Engineer: The target is a response regulator receiver domain-containing protein from Wenyingzhuangia, possibly just one domain of it.

Target sequence: MNNKHKILYVDDEKINRTIFEIVFASKYDIFIASDGYEGLNILDENPDILIVISDMSMPGLNGIEFIEKAKEAHPLKKYYMLSGFQITPEIETKIENGLILKYFEKPLNKQEIETEIEKHN

Starting design, a 91-residue minibinder: MLKKYIELAIKKLEKYIKENGDPDESDKEFLKFLKKFKKVIEENKEEGLKFLKKFANFYFRQNGQDEIAEEFIEGIENGDVEEVFKKYFLQ

Co-folded model of the target and the binder:
């Protein structure tokens, strides 16, 4: 219960989850999910997680589907995407409509993500 | 041989961190990577090499060293992992 921002990162690849933890765990309280349903459960159990970052390409719930369901249940949390694919017009529409605040490209950029997180909190 | 280079990198970095007294956060992050990389590659070489590629891609591009990232990744893919590891992580 300290003043670190709590971040949920959702990605189906263990290596990606491990790198995210290595990069961010010293500054933030990192919660990890391997799929969108696990992510939803973590958000339900941890209402003080206010920052959600999701990969796009996941089996089951993809990143957009996960964020849509998460925002229905938790409309005040902040949702971001971190993806290895170039942004598409469909994703740009989701940003314009406020579903996703920002789309980050992989490989992750530590300063870019930290700047965004600190700007909104 | 790669295992020996990983262990040497860990030893050098641990010594540097201990002697520095106030190490950069990036040095601690790199140490965490090296220790996890050692475990992963000992259990599964293919997974270990994927981990190294993804971390090197992050690490070098974060520092504006995109050409080094490309050389490192190409080296892994061509079977030259020990050479690129030594060249860029043990200097």
């Amino acid at each position: 219960m300290n003043n670190k921002h709590k971040i949920l990162y959702v990605d189906d690849e263990k290596i990606n989850r491990t790198i995210f933890e290595i990069v961010f765990a010293s500054k933030y309280d990192i919660f990890i999910a391997s799929d969108g349903y696990e992510g939803l459960n973590i958000l339900d159990e941890n209402p003080d997680i206010l920052i959600v970052i999701s990969d796009m390409s996941m089996p089951g719930l993809n990143g957009i589907e996960f964020i849509e369901k998460a925002k229905e249940a938790h409309p005040l949390k902040k949702y971001y995407m971190l993806s290895g694919f170039q942004i598409t017009p469909e994703i740009e529409t989701k940003i314009e409509n406020g579903l996703i605040l920002k789309y980050f490209e992989k490989p992750l950029n530590k300063q870019e993500i930290e700047t965004e997180i600190e700007k909104h909190n | 041989m790669l295992k020996k280079y990983i262990e040497l990198a860990i030893k050098k970095l641990e010594k540097y961190i201990k002697e520095n007294g106030d190490p950069d956060e990036s040095d601690k992050e790199f140490l965490k990577f090296l220790k996890k990389f050692k475990k992963v590659i000992e259990e599964n070489k293919e997974e270990g090499l994927k981990f190294l590629k993804k971390f090197a891609n992050f690490y070098f591009r974060q520092n504006g060293q995109d050409e080094i990232a490309e050389e490192f990744i190409e080296g892994i893919e061509n079977g030259d992992v020990e050479e690129v590891f030594k060249k860029y992580f043990l200097q």

What is the site like?

Analyst: The target offers a largely nonpolar helical patch, I15, T18, I19, I22 and V23, along with N16 and K110. Loops contribute E13, P107, L108 and N109. The binder meets this surface with its helices 2 and 3. All structures and outcomes here are computed, with each effect on binding judged from a modelled interface and none measured.

Engineer: The starting design is the current lead, and the first trial is E29Y+K36N, both in helix 2. Binder E29 lies against target V23 and forms a salt bridge with K110, while binder K36 rests on T18 and I22. What happens?

Analyst: The calculation strongly disfavors the pair. No reliable bound structure emerges, so there are no new contacts to read. Losing the salt bridge or the long lysine chain could be responsible.

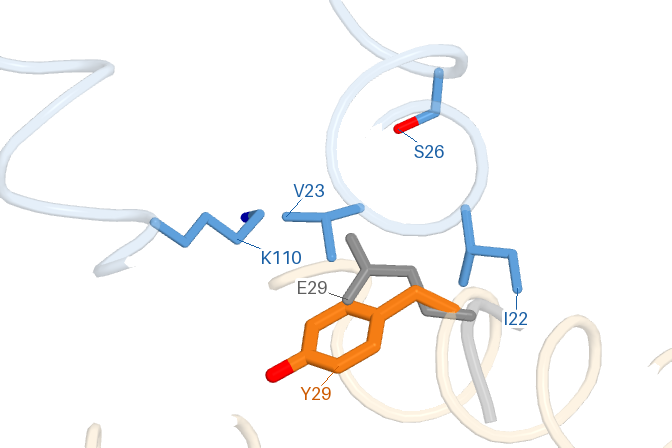
E29Y is shown near target I22, V23, S26 and K110, with the old side chain gray, the new one orange and target residues blue. Throughout, dashed lines are the polar contacts of just the one model drawn; only those that persist from model to model count as bonds in the text.

Engineer: What about F33V+Q62A? Binder F33 in helix 2 only grazes target I22, and Q62 in helix 3 hydrogen-bonds to the backbone of target K110.

Analyst: This is a much poorer predicted binder, again with no dependable placement. Alanine cannot make that side-chain hydrogen bond, and valine may leave a gap in the binder's own packing. Either could matter.

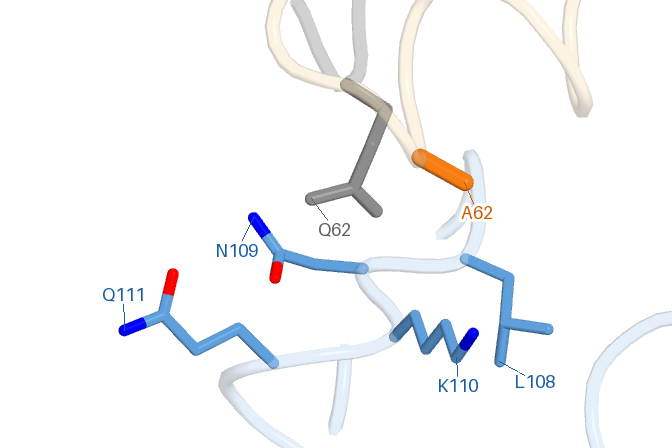
Q62A is shown beside target L108, N109, K110 and Q111.

Engineer: Next is E25Q+F51Y. Binder E25 in helix 2 hydrogen-bonds to target S26, and F51 in helix 3 sits on I15, T18 and I19.

Analyst: Together they are predicted to destabilize the complex severely, and the binding geometry is uncertain. A hydroxyl may be unwelcome among those isoleucines, but the lost charge at binder position 25 could also contribute.

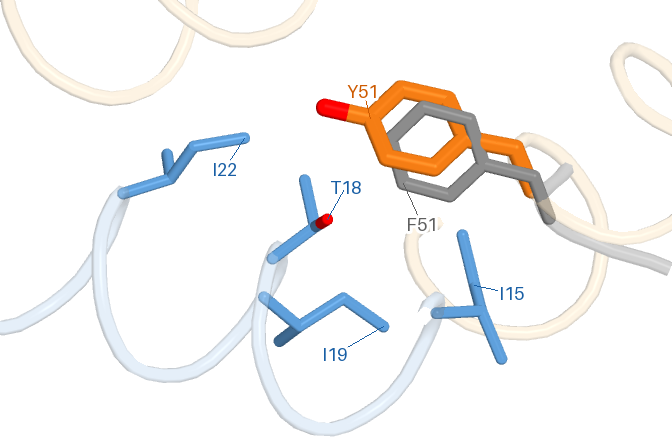
F51Y is shown with target I15, T18, I19 and I22.

Engineer: And F51L alone, replacing that same ring on target I15, T18 and I19?

Analyst: It is disfavored by the calculation. Leucine touches the same residues, while binder F33 settles onto I22, F55 onto I19, and K32 leaves I22. The smaller side chain probably fills the patch less completely, and the rearranged neighbors do not seem to compensate.

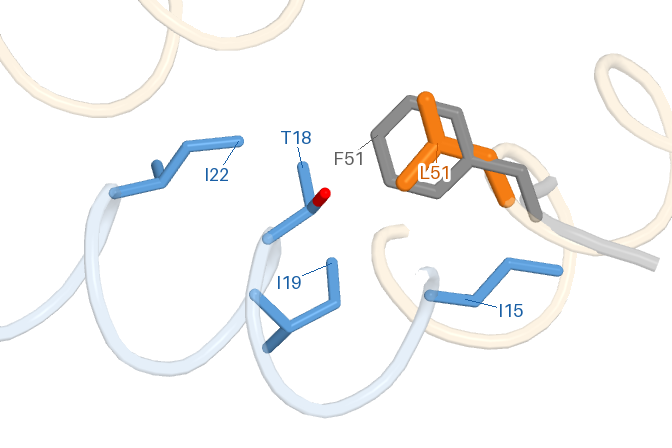
F51L is shown against target I15, T18, I19 and I22.

Engineer: How does K54S fare? This helix 3 lysine pairs with target E13, hydrogen-bonds to N16 and lies along I15.

Analyst: The result is a poorer predicted binder. Serine merely brushes I15 and I19, and binder K36 loses I22. Lysine likely suits this spot because its carbon chain covers nonpolar surface while its charged tip reaches polar partners.

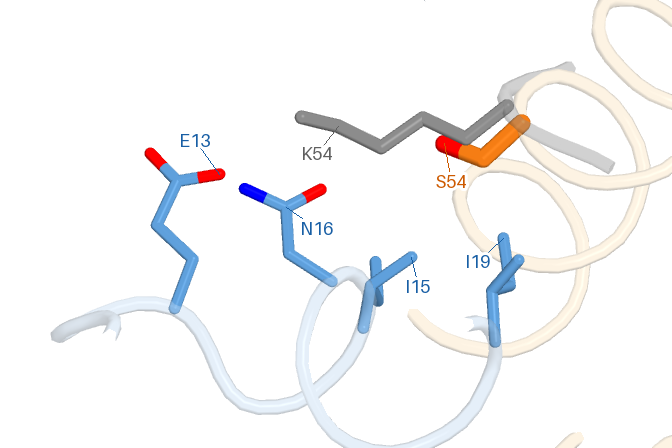
K54S is shown near target E13, I15, N16 and I19.

Engineer: Now K32V+Q62T. Binder K32 in helix 2 leans on target I22, and Q62 has its bond to the K110 backbone.

Analyst: These substitutions are predicted to destabilize the complex. Valine hardly reaches I22, and threonine only skims L108, with the backbone bond gone. Both short, branched side chains appear to lack reach, though their effects cannot be separated.

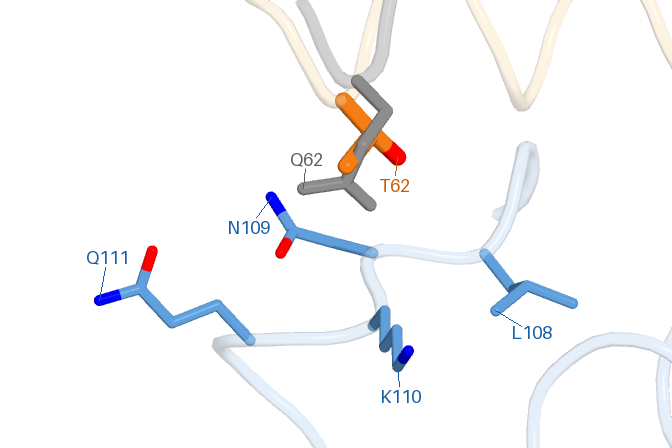
Q62T is shown alongside target L108, N109, K110 and Q111.

Engineer: What does N57D do in helix 3, where the asparagine rests on target P107?

Analyst: Predicted binding is essentially unchanged, so the current lead stays. Aspartate keeps the P107 contact, which suggests that a similar shape is enough here, with or without the charge.

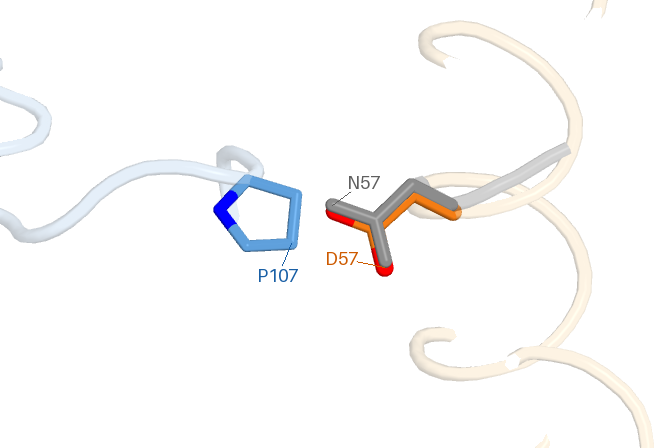
N57D is shown next to target P107.

Engineer: Then comes I41Y+D66P, in binder helices 2 and 4. Neither original residue has a steady contact with the target.

Analyst: The calculation disfavors this variant. The new residues stay off the target too, yet binder E25 loses S26, K36 loses I22 and K50 loses I15. A bulkier side chain or a backbone-restricting proline may shift the helices, but local contacts do not explain the result.

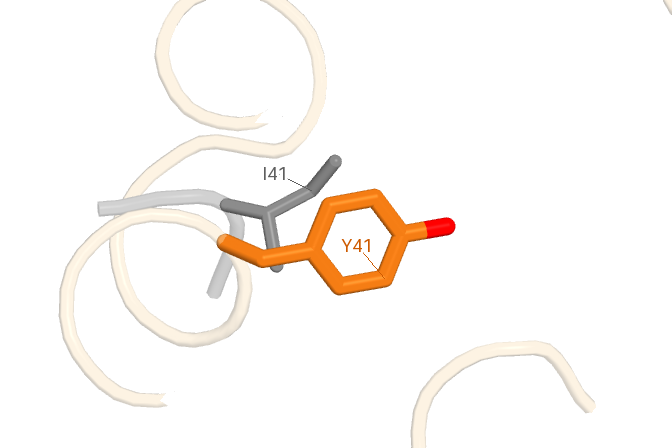
I41Y is shown with no target residue close enough to draw.

Engineer: What about F58Y? This helix 3 phenylalanine nestles against target V23 and L108.

Analyst: It gives a far better predicted binder and becomes the current lead. Tyrosine keeps the same partners, so the contacts alone do not account for the gain. Perhaps the ring preserves the nonpolar fit while the hydroxyl suits a more polar edge of the site.

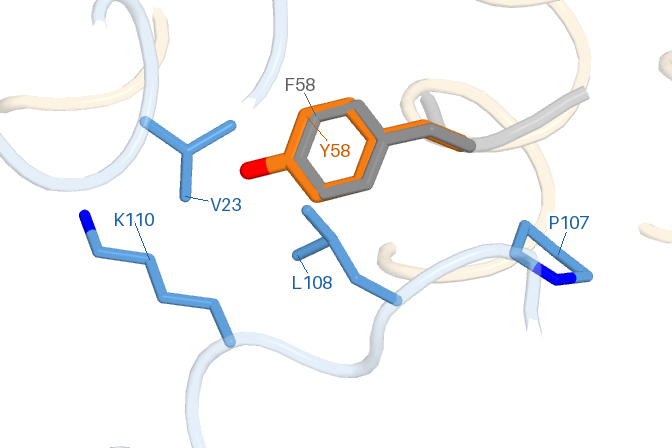
F58Y is shown among target V23, P107, L108 and K110.

Engineer: With Y58 carried forward, the next trial is K36E. The binder lysine touches target T18 and I22.

Analyst: The calculation has no clear preference, and K36 stays. Glutamate holds T18 but gives up I22. Since the charge reverses with little effect, neither a positive charge here nor this particular I22 contact looks essential.

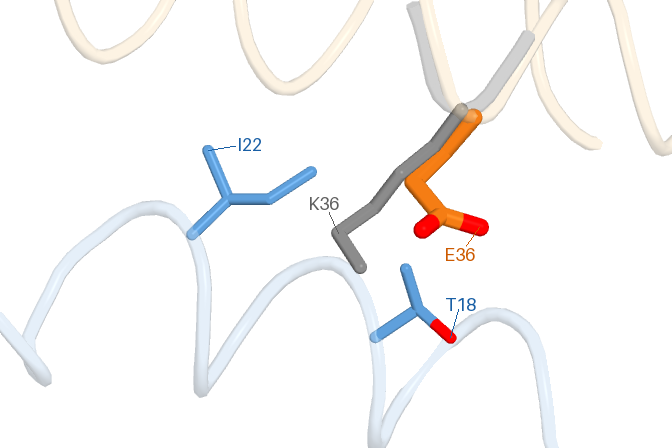
K36E is shown beside target T18 and I22.

Engineer: And E47F+Y58T, both in helix 3? Binder E47 just brushes target I15, while Y58 covers V23 and L108.

Analyst: A large destabilization of the complex is predicted, and no trustworthy bound arrangement results. Threonine probably cannot fill the ring's space, although the new phenylalanine could also be at fault.

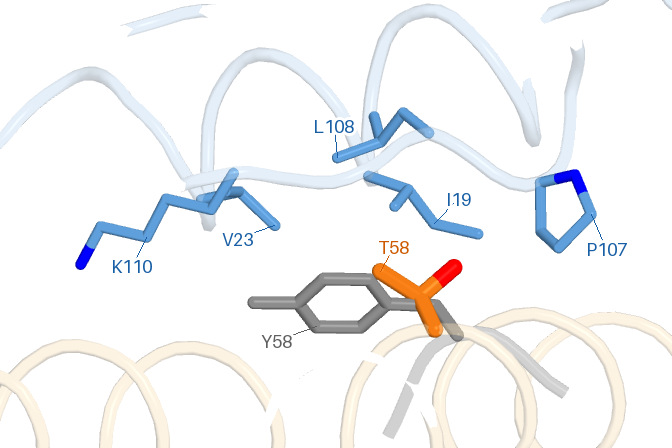
Y58T is shown with target I19, V23, P107, L108 and K110.

Engineer: Next is K54R+Y58F. Binder K54 engages target E13, I15 and N16, and Y58 lies on V23 and L108.

Analyst: That makes a poorer predicted binder than the current lead. Arginine retains the lysine's interactions and adds I19, while phenylalanine keeps V23 and L108. Undoing F58Y could well explain the decline, so arginine itself may be acceptable.

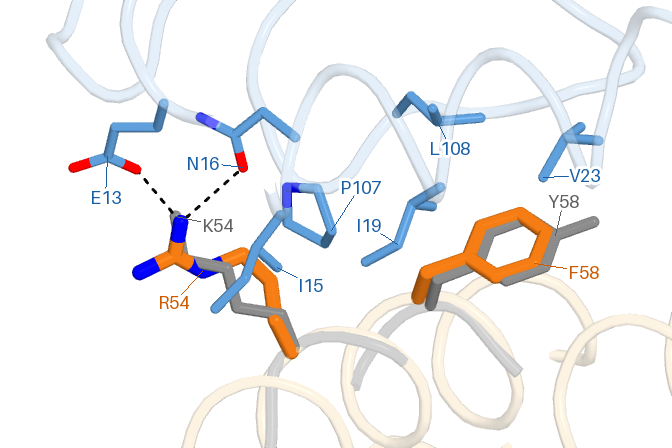
K54R+Y58F is shown facing target E13, I15, N16, I19, V23, P107 and L108.

Engineer: How about E25S+F51Y? Binder E25 bonds to target S26, and F51 covers I15, T18 and I19.

Analyst: The pair is heavily disfavored by the calculation. Serine scarcely meets S26. Tyrosine keeps I15 and T18 and gains a hydrogen bond to T18, but loses I19, while binder E29 picks up packing against K110. The new bond may be a bad trade for nonpolar contact, though both F51Y trials also change E25.

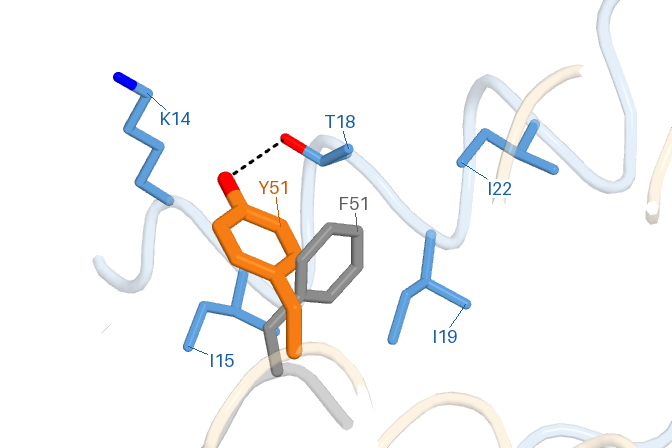
F51Y is shown near target K14, I15, T18, I19 and I22.

Engineer: K54S comes up again, now alongside Y58. What follows from replacing the lysine that meets target E13, I15 and N16?

Analyst: Once more it is predicted to destabilize the complex. Serine only grazes I15 and I19. Binder E29 loses I22 and K50 loses I15, while E25 gains a salt bridge with K110 but comes close to the like-charged target E114. The repeat supports a need for reach and probably positive charge at position 54.

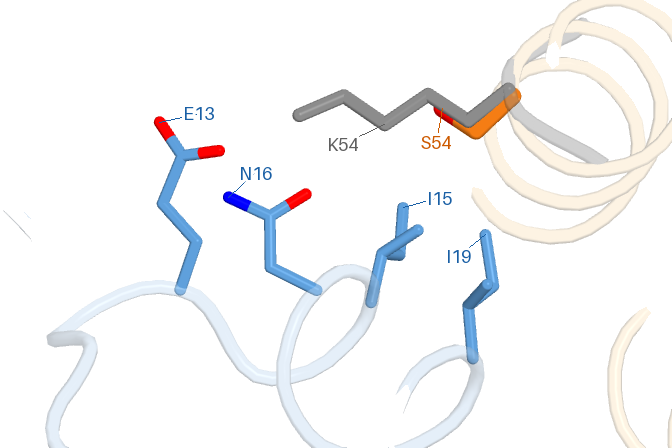
K54S is shown with target E13, I15, N16 and I19.

Engineer: Now E25L+F51G, again replacing the binder's partner for target S26 and its ring over I15, T18 and I19.

Analyst: This variant is a far poorer predicted binder. Leucine has only a glancing contact with S26, and glycine with I15. Binder F33 and F55 pack against I22 and I19, respectively, as with F51L. Glycine likely leaves a hollow and loosens the helix, though the lost S26 bond may add to the cost.

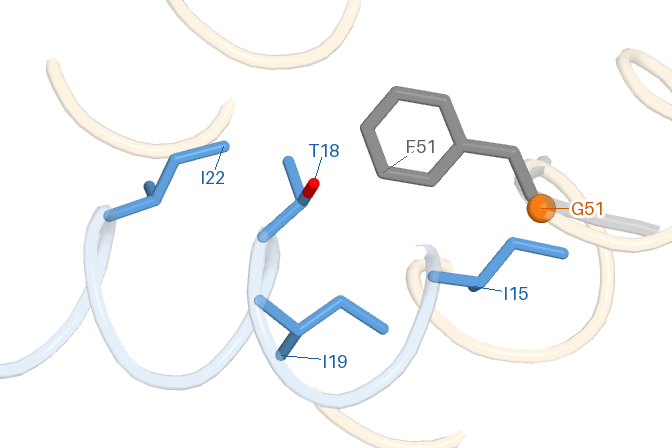
F51G is shown opposite target I15, T18, I19 and I22.

Engineer: What about Q62N+D66P? In the current lead, binder Q62 only lightly touches target K110, and D66 has no steady target contact.

Analyst: The calculation favors the pair, and both substitutions enter the current lead. Asparagine hydrogen-bonds to the backbones of L108 and K110, while proline stays clear of the target. The shorter amide plausibly fits that stretch of backbone better. Still, neither substitution appears alone, and proline might help by shaping the binder.

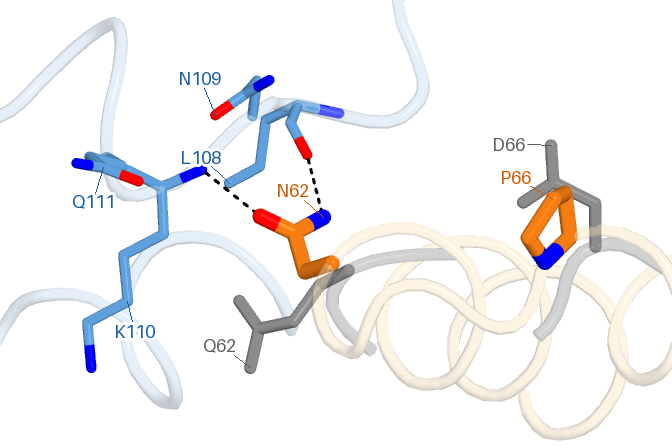
Q62N+D66P is shown with target L108, N109, K110 and Q111.

Engineer: Then R61Q, in helix 3, where the arginine makes only faint contact with target P107?

Analyst: It is about an equal predicted binder, so R61 remains. Glutamine sits more firmly on P107, but extra packing there apparently adds little.

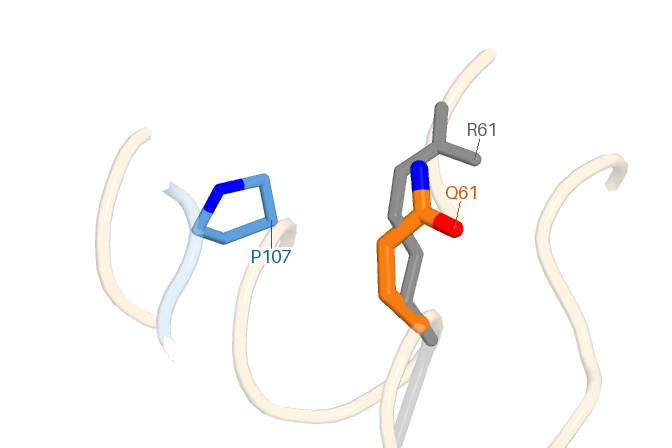
R61Q is shown beside target P107.

Engineer: And E29F? The binder glutamate now rests on target I22 and still forms its salt bridge with K110.

Analyst: It is predicted to destabilize the complex greatly, leaving no credible bound structure. This isolates position 29 and agrees with the earlier pair containing E29Y. An aromatic ring cannot pair with K110 as glutamate does, and it may also be too bulky.

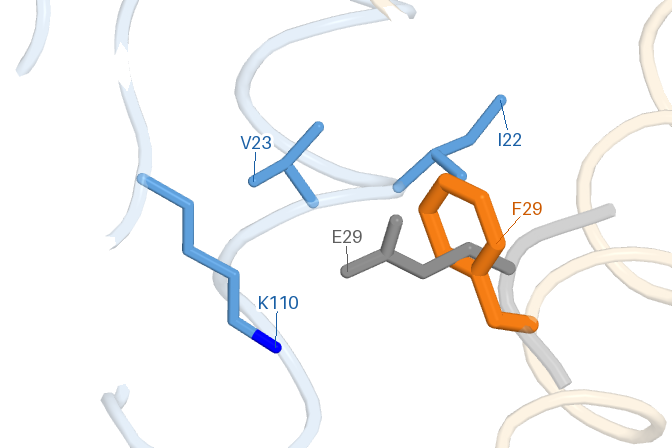
E29F is shown near target I22, V23 and K110.

Engineer: Which design is best overall?

Analyst: The one carrying F58Y+Q62N+D66P. It is a far better predicted binder than the start, and its interface is modelled with confidence.

Final design: MLKKYIELAIKKLEKYIKENGDPDESDKEFLKFLKKFKKVIEENKEEGLKFLKKFANYYFRNNGQPEIAEEFIEGIENGDVEEVFKKYFLQ

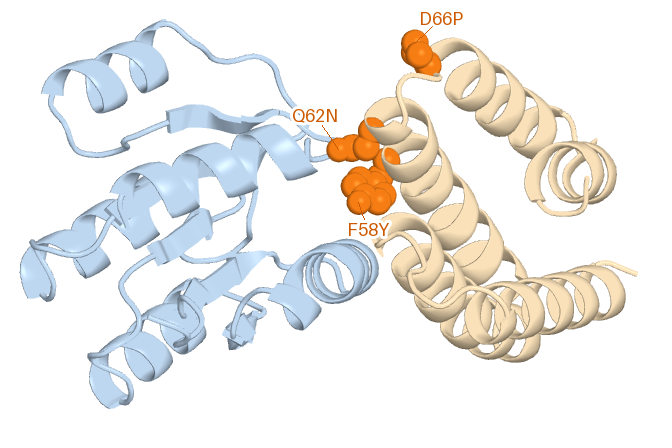
The whole final complex is shown with the target pale blue, the binder pale orange and the side chains that differ from the start as orange spheres.

Engineer: So what does this target want from a binder?

Analyst: The predictions favor a nonpolar center bordered by well-placed polar groups. Binder F51 covers target I15, T18 and I19, and tyrosine is preferred over phenylalanine at 58, against V23 and L108. Binder K32, K50 and F55 add packing on I22, I15 and I19, respectively.

Around that center, they favor glutamate at binder position 29 for target K110, and a long, positive side chain at 54 for E13 and N16. Asparagine at 62, bonding to the L108 and K110 backbones, is favored together with proline at 66. Positions 36, 57 and 61 tolerate at least the single substitutions tried.

The predictions argue against an aromatic at 29, a smaller side chain at 51 and serine at 54. Tyrosine at 51, threonine at 58, alanine or threonine at 62, and replacing E25 also look risky, though that evidence comes only from paired substitutions.